The target is a CPBP family intramembrane metalloprotease from Leuconostoc: MNWVLPAIFGQTEDIGLNQQIIENMFHQGGIVSLLFKFDMVITAPIIEEIFYRGILFEEAKSLGKVVQFVWPTLVFAAIHSPSTPNQWTVYLTGGVLLMVIRLITKKLQYTVMFHMGHNLMSVMGL

The starting design is a 64-residue minibinder: KSNAEIALEALQEKKEYYEDAKEEVEDSDDEDDKEEAALRFFLKIMKLLADFSDDVKDEIEESL

Here is the predicted structure of the unmutated complex.
């Protein structure tokens, strides 16, 4: 049984054209490929977690705990432009998992670490 | 600049870079332009990350 967590945050295997584009970028090498991978694994998770699990989470606190959970999770999924119910499920599940980690640990760094680890596995093909 | 403004600016820069990069992969093979855009994006993101408040940076660093 393969890792369930990578499937939650990654694109589905059903999109063959997107997979071909990703493989071409990885095959390309050079500084563009390196910076692309660095952003996916390091900088994007940091920025996204600061915004969604830090800033939006705290700003929604006055609106109640349900809104505090749902709003950042919904926006996180929507910004990834899901086009199919399966893609919506993948991004919503990932957003829920990250929000649960935020609520349990009460620390942003753990959501950042989990997000970075997931994207590292995705980049490595795990 | 507030942490919210910094995060929004970084998200906007990332969105613009990825849209431009997708377009260049589909339409252009000019490697020098792609390298320059990637380096400009990287440097801008690093500067924005450095601009976050010490409280945010300390929270990120505590896990390490």
């Amino acid at each position: 049984m393969n890792w369930v967590l990578p499937a939650i945050f990654g694109q589905t295997e059903d999109i063959g054209l997107n997979q071909q584009i990703i493989e071409n970028m990885f095959h390309q090498g050079g500084i563009v490929s390196l910076l692309f991978k660095f952003d996916m694994v390091i900088t994007a998770p940091i920025i996204e977690e600061i915004f969604y699990r830090g800033i939006l989470f705290e700003e929604a606190k006055s609106l109640g705990k349900v809104v505090q959970f749902v709003w950042p999770t919904l926006v996180f999924a929507a910004i990834h432009s899901p086009s199919t119910p399966n893609q919506w499920t993948v991004y919503l599940t990932g957003g829920v998992l990250l929000m649960v980690i935020r609520l349990i640990t009460k620390k942003l760094q753990y959501t950042v670490m989990f997000h970075m680890g997931h994207n590292l596995m995705s980049v490595m093909g795990l | 600049k507030s942490n919210a403004e910094i995060a929004l600016e970084a998200l906007q820069e990332k969105k613009e870079y990825y849209e431009d990069a997708k377009e260049e992969v589909e339409d252009s093979d000019d490697e020098d332009d792609k390298e320059e855009a990637a380096l400009r994006f990287f440097l801008k993101i690093m500067k924005l990350l450095a601009d976050f408040s010490d409280d945010v940076k300390d929270e990120i660093e505590e896990s390490l």

The site is mostly helical and hydrophobic. Target residues I31, V32, L35, F36, F38, I47, I50, F51 and I55 form a greasy surface, interrupted by the acidic D39 and E48, with R102 and L108 toward one end. The binder lays two helices against it. Every structure and binding outcome here is computed rather than measured.

## Candidate 1: L49N and E59D

Problem: Are L49N and E59D together bad news for predicted binding?

Solution: Yes, they are bad news. In the binder's second helix, L49 rests on target T43 and I47, while E59 hydrogen-bonds to the backbone of target L108. The variant has no reliable pose. Either lost greasy contact or shortened reach could be responsible.

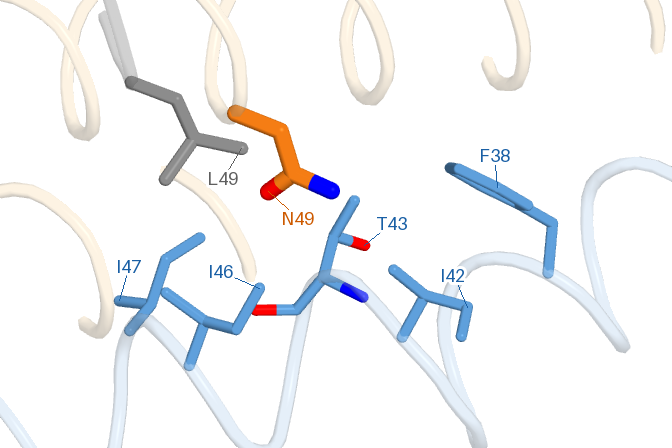
L49N overlaid on the earlier pose near target T43 and I47, with the old side chain gray, the new one orange and target residues blue. Here and below, any dashes link polar atoms that lie close in one sampled model; the description keeps to bonds found in a majority of the models.

## Candidate 2: A21F

Problem: What is the predicted verdict on A21F: tighter, looser or the same?

Solution: Looser. Binder A21, in the first helix, has no consistent target contact, and with phenylalanine the complex becomes uncertain. The ring may be too large, though the contacts cannot tell us.

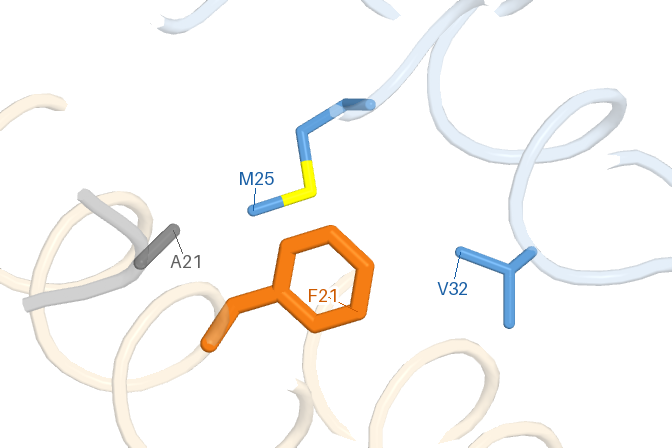
A21F with target M25 and V32.

## Candidate 3: K14N

Problem: Does K14N make a better or a worse binder in the model?

Solution: A better one. The first helix gives up a salt bridge between K14 and target E48, and asparagine only grazes target D39 and A44. Binder L11, Y18 and E35 gain contacts with target E48, M40 and V32 respectively, while binder S63 leaves target M113. A shorter, neutral side chain may let the helix settle more comfortably. This becomes the best design so far.

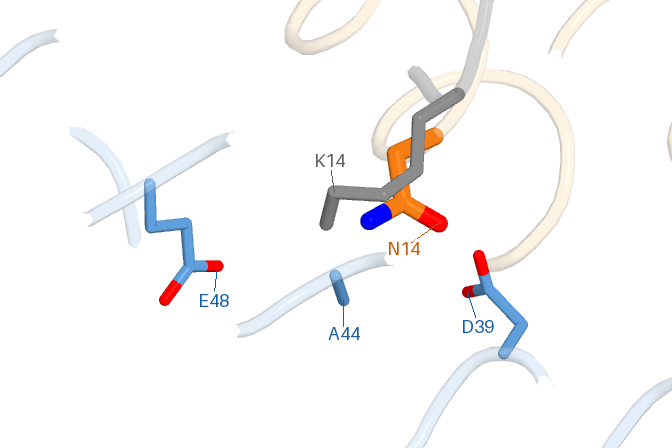
K14N with target D39, A44 and E48.

## Candidate 4: I45T

Problem: Is adding I45T bad news for computed binding?

Solution: Yes. Binder I45, in the second helix, touches target T43 and I47, but the smaller, more polar threonine keeps only T43. The pose shifts: binder N3 replaces A4 against target I55, binder A21 reaches target F36, and binder Y18 loses its hydrogen bond to target D39. Those trades apparently do not pay here.

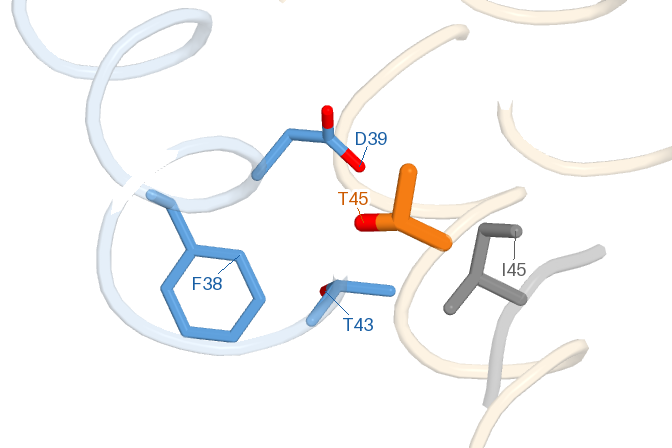
I45T near target F38, D39 and T43, with the old binder overlaid on the new pose.

## Candidate 5: V25R

Problem: Is binding with V25R predicted to be tighter, looser or unchanged?

Solution: Much looser. Binder V25, in the first helix, sits against target N24, and arginine leaves no dependable pose. A long, charged side chain is probably a poor match for this largely greasy neighbourhood.

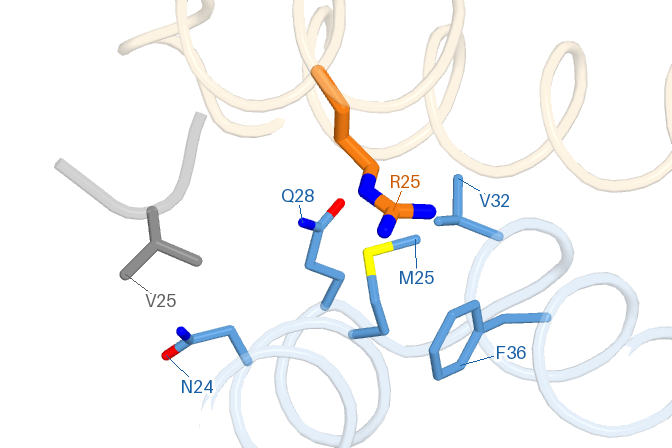
V25R overlaid on the earlier pose near target N24, V32 and F36.

## Candidate 6: S63Q

Problem: Does S63Q give a better or a worse predicted binder?

Solution: A far worse one. Binder S63, at the end of the second helix, touches target V112. With the longer glutamine, the binder cannot be placed with confidence, so no new contacts explain the drop.

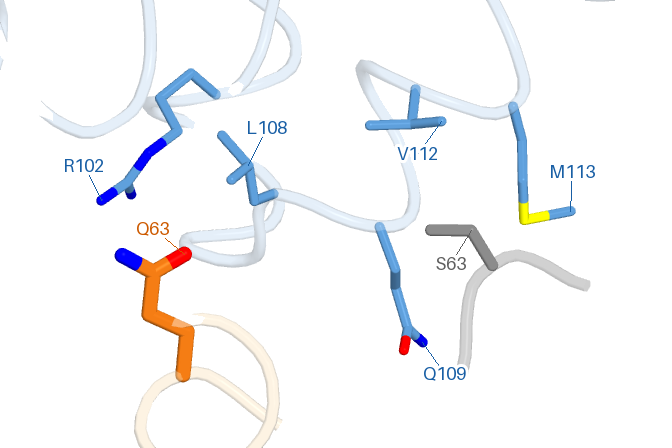
S63Q overlaid on the earlier pose near target R102, L108 and V112.

## Candidate 7: A38V

Problem: Does A38V spell bad news for modelled binding?

Solution: Yes, very bad news. Binder A38, in the second helix, nestles against target V32, and the valine variant finds no convincing pose. Two extra methyl groups may crowd a close fit, and valine also favors helices less than alanine does.

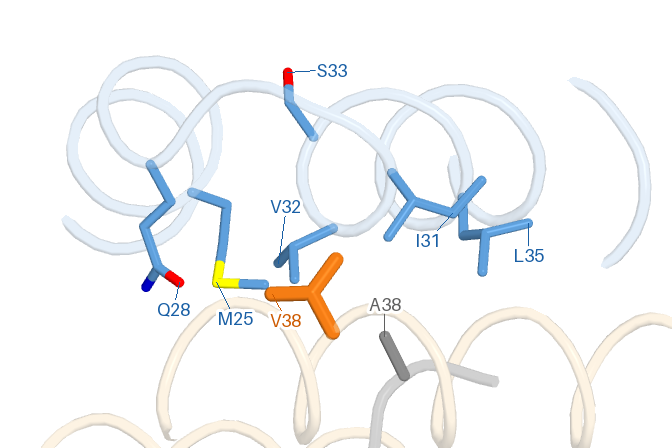
A38V overlaid on the earlier pose near target I31, V32 and L35.

## Candidate 8: E19K and E26Q

Problem: What is the computed verdict on E19K with E26Q: tighter, looser or the same?

Solution: Much looser. Neither glutamate in the binder's first helix steadily touches the target, yet the pose becomes unreliable. The pair makes the binder less negative, but the contacts offer no explanation.

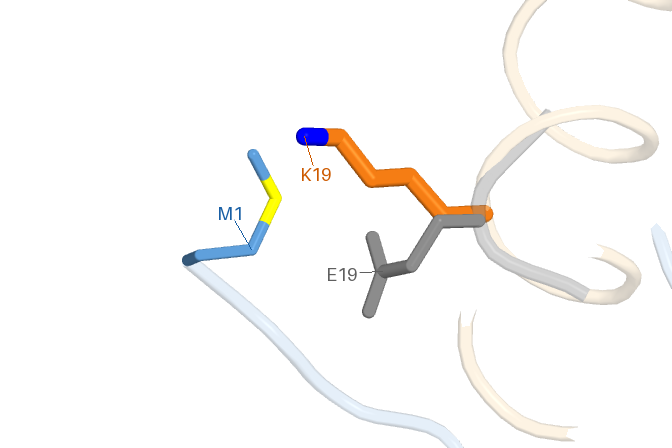
E19K with target M1.

## Candidate 9: E35M

Problem: Is the binder expected to be better or worse with E35M?

Solution: Far worse. Methionine touches target I31 and V32, just as E35 does from the binder's second helix. The pose shifts, bringing binder A21 and V25 onto target F36 and separating binder Y18 from target D39 and M40. Methionine looks suited to these greasy neighbours, and the contacts do not explain so large a loss.

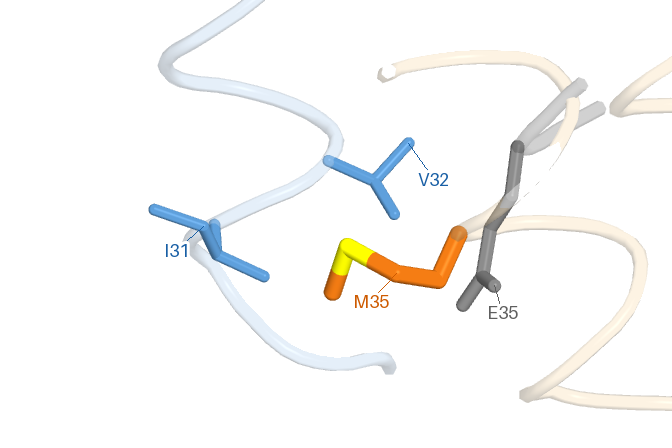
E35M with target I31 and V32.

## Candidate 10: I60Y

Problem: Is I60Y bad news for predicted binding?

Solution: Yes, and by a wide margin. Late in the second helix, binder I60 lies against target I46 and I50. Tyrosine yields no trustworthy pose, perhaps because its broad ring and hydroxyl fit poorly against two isoleucines.

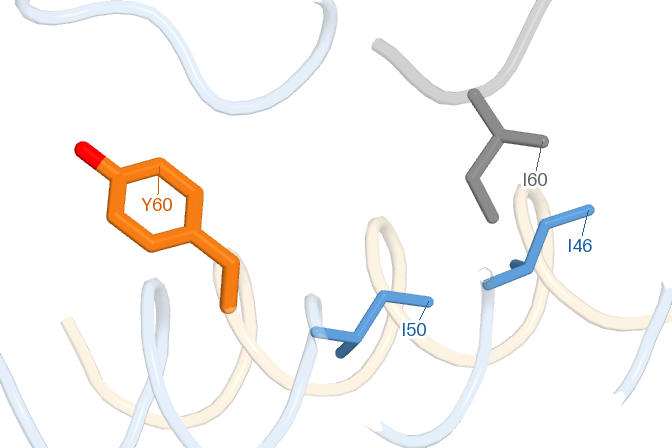
I60Y overlaid on the earlier pose near target I46 and I50.

## Candidate 11: K22L

Problem: Does K22L leave modelled binding tighter, looser or the same?

Solution: Looser. Binder K22, in the first helix, touches target I21, whereas leucine meets target I22 and F36. The binder shifts, and its Y18 again loses target D39 and M40. The new hydrophobic contacts seem not to cover that cost.

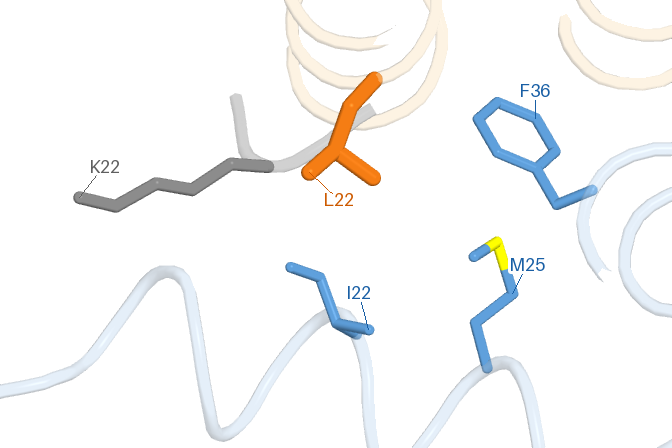
K22L near target I22, M25 and F36, with the old binder overlaid on the new pose.

## Candidate 12: L11T and V56I

Problem: Do L11T and V56I make the predicted binder better or worse?

Solution: Far worse, with no settled pose. In the first helix, binder L11 fits among target I47, E48, F51 and Y52. In the second, binder V56 touches target I50. Threonine could underfill its pocket or isoleucine could crowd its neighbour, and this pair cannot separate the two.

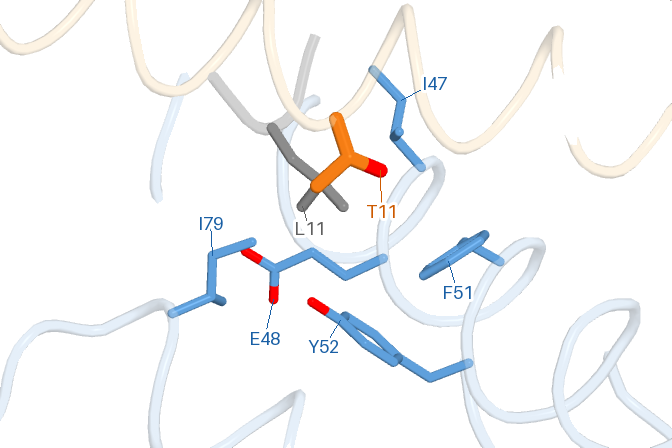
L11T with target I47, E48, F51 and Y52.

## Candidate 13: I45T and S63Q

Problem: Is combining I45T with S63Q bad news for computed binding?

Solution: No, it is good news, although each loses alone. Binder T45 gives up target I47 and only brushes D39 and T43. The pose shifts much as in candidate 4, and binder position 63 moves off target V112. The new Q63 hydrogen-bonds to target R102 and the backbone of G54, lies against E58, and forms a backbone-to-backbone hydrogen bond with L108.

Plausibly, threonine permits a pose in which glutamine can reach these partners. Both substitutions join K14N in the best design so far.

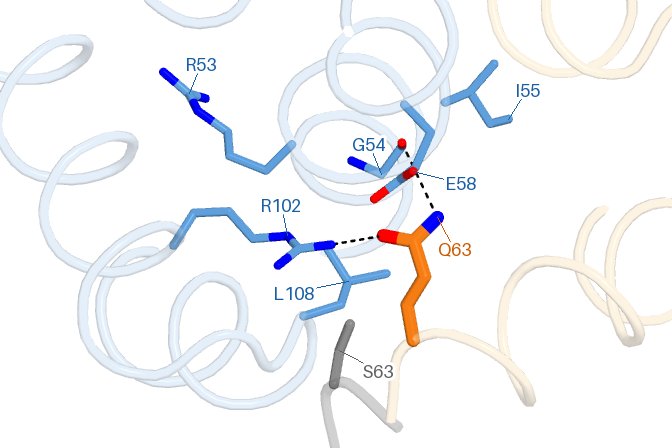
S63Q near target G54, E58, R102 and L108, with the old binder overlaid on the new pose.

## Candidate 14: A21F

Problem: On this new background, is A21F predicted to bind tighter, looser or the same?

Solution: Much looser. Binder A21 now touches target F36, and phenylalanine again leaves the pose unresolved. Losses on both backgrounds suggest there is little room for a ring.

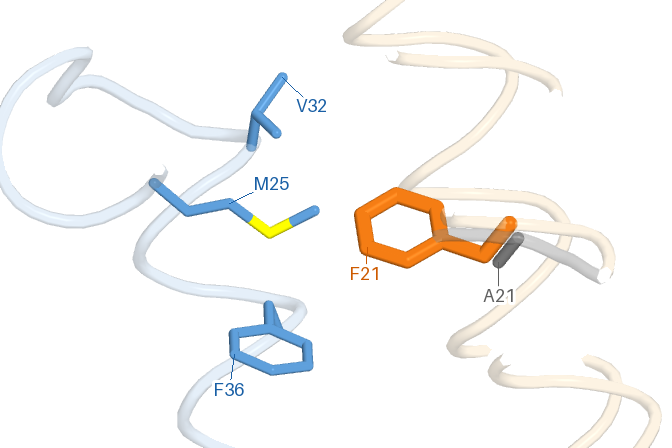
A21F with target M25, V32 and F36.

## Candidate 15: L11H

Problem: Does the model rate the binder better or worse with L11H?

Solution: Far worse. Of binder L11's four target partners, histidine keeps Y52 and drops I47, E48 and F51, picking up only I79. A flat, polar ring probably fills this pocket less well than leucine.

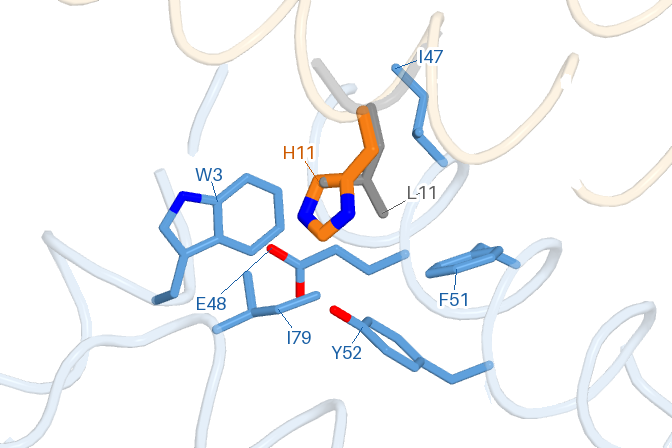
L11H with target I47, E48, F51, Y52 and I79.

## Candidate 16: F52L

Problem: Is F52L bad news for predicted binding?

Solution: No, it is good news. In the binder's second helix, leucine keeps phenylalanine's contacts with target I47 and I50, and binder V56 gains target I55. The smaller side chain may let the helix sit closer. F52L is kept.

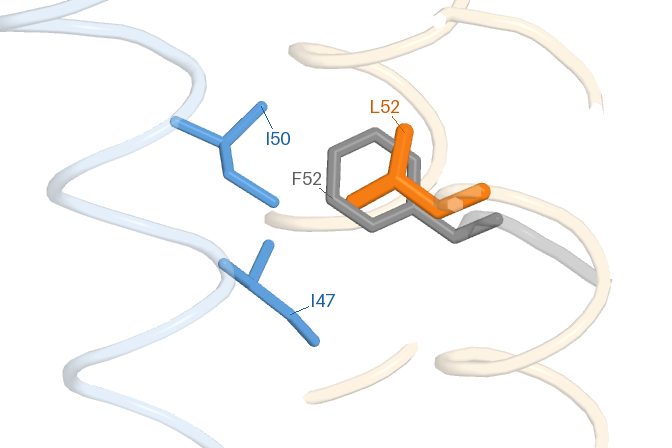
F52L with target I47 and I50.

## What this target wants

The best design overall carries K14N, I45T, F52L and S63Q, and is predicted to bind far better than the start: KSNAEIALEALQENKEYYEDAKEEVEDSDDEDDKEEAALRFFLKTMKLLADLSDDVKDEIEEQL

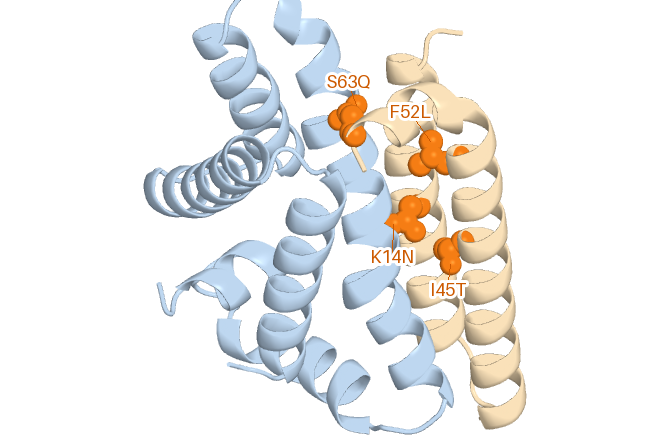
The final complex, with the target pale blue, the binder pale orange and side chains that differ from the start as orange spheres.

The predictions favor modestly sized aliphatic side chains on the target's greasy surface: binder L11 against target I47 and Y52, L52 against I47 and I50, and I60 against I50 and L108. Around target V32 and F36, they favor keeping the binder's A21, V25 and A38 small. Binder Y18, F41 and F42 add aromatic contacts around target L35, F36 and F38, though no candidate tests them.

At two polar spots, the predictions favor neutral amides. Binder N14 hydrogen-bonds to target D39 in the final model, and binder Q63 reaches target G54 and R102, but helps only alongside T45.

The predictions disfavor rings at binder positions 21 and 60, histidine at 11, arginine at 25 and valine at 38. They also favor keeping binder K22 and E35 over the greasier replacements tried, so even on this hydrophobic site, fit appears to matter more than added hydrophobicity.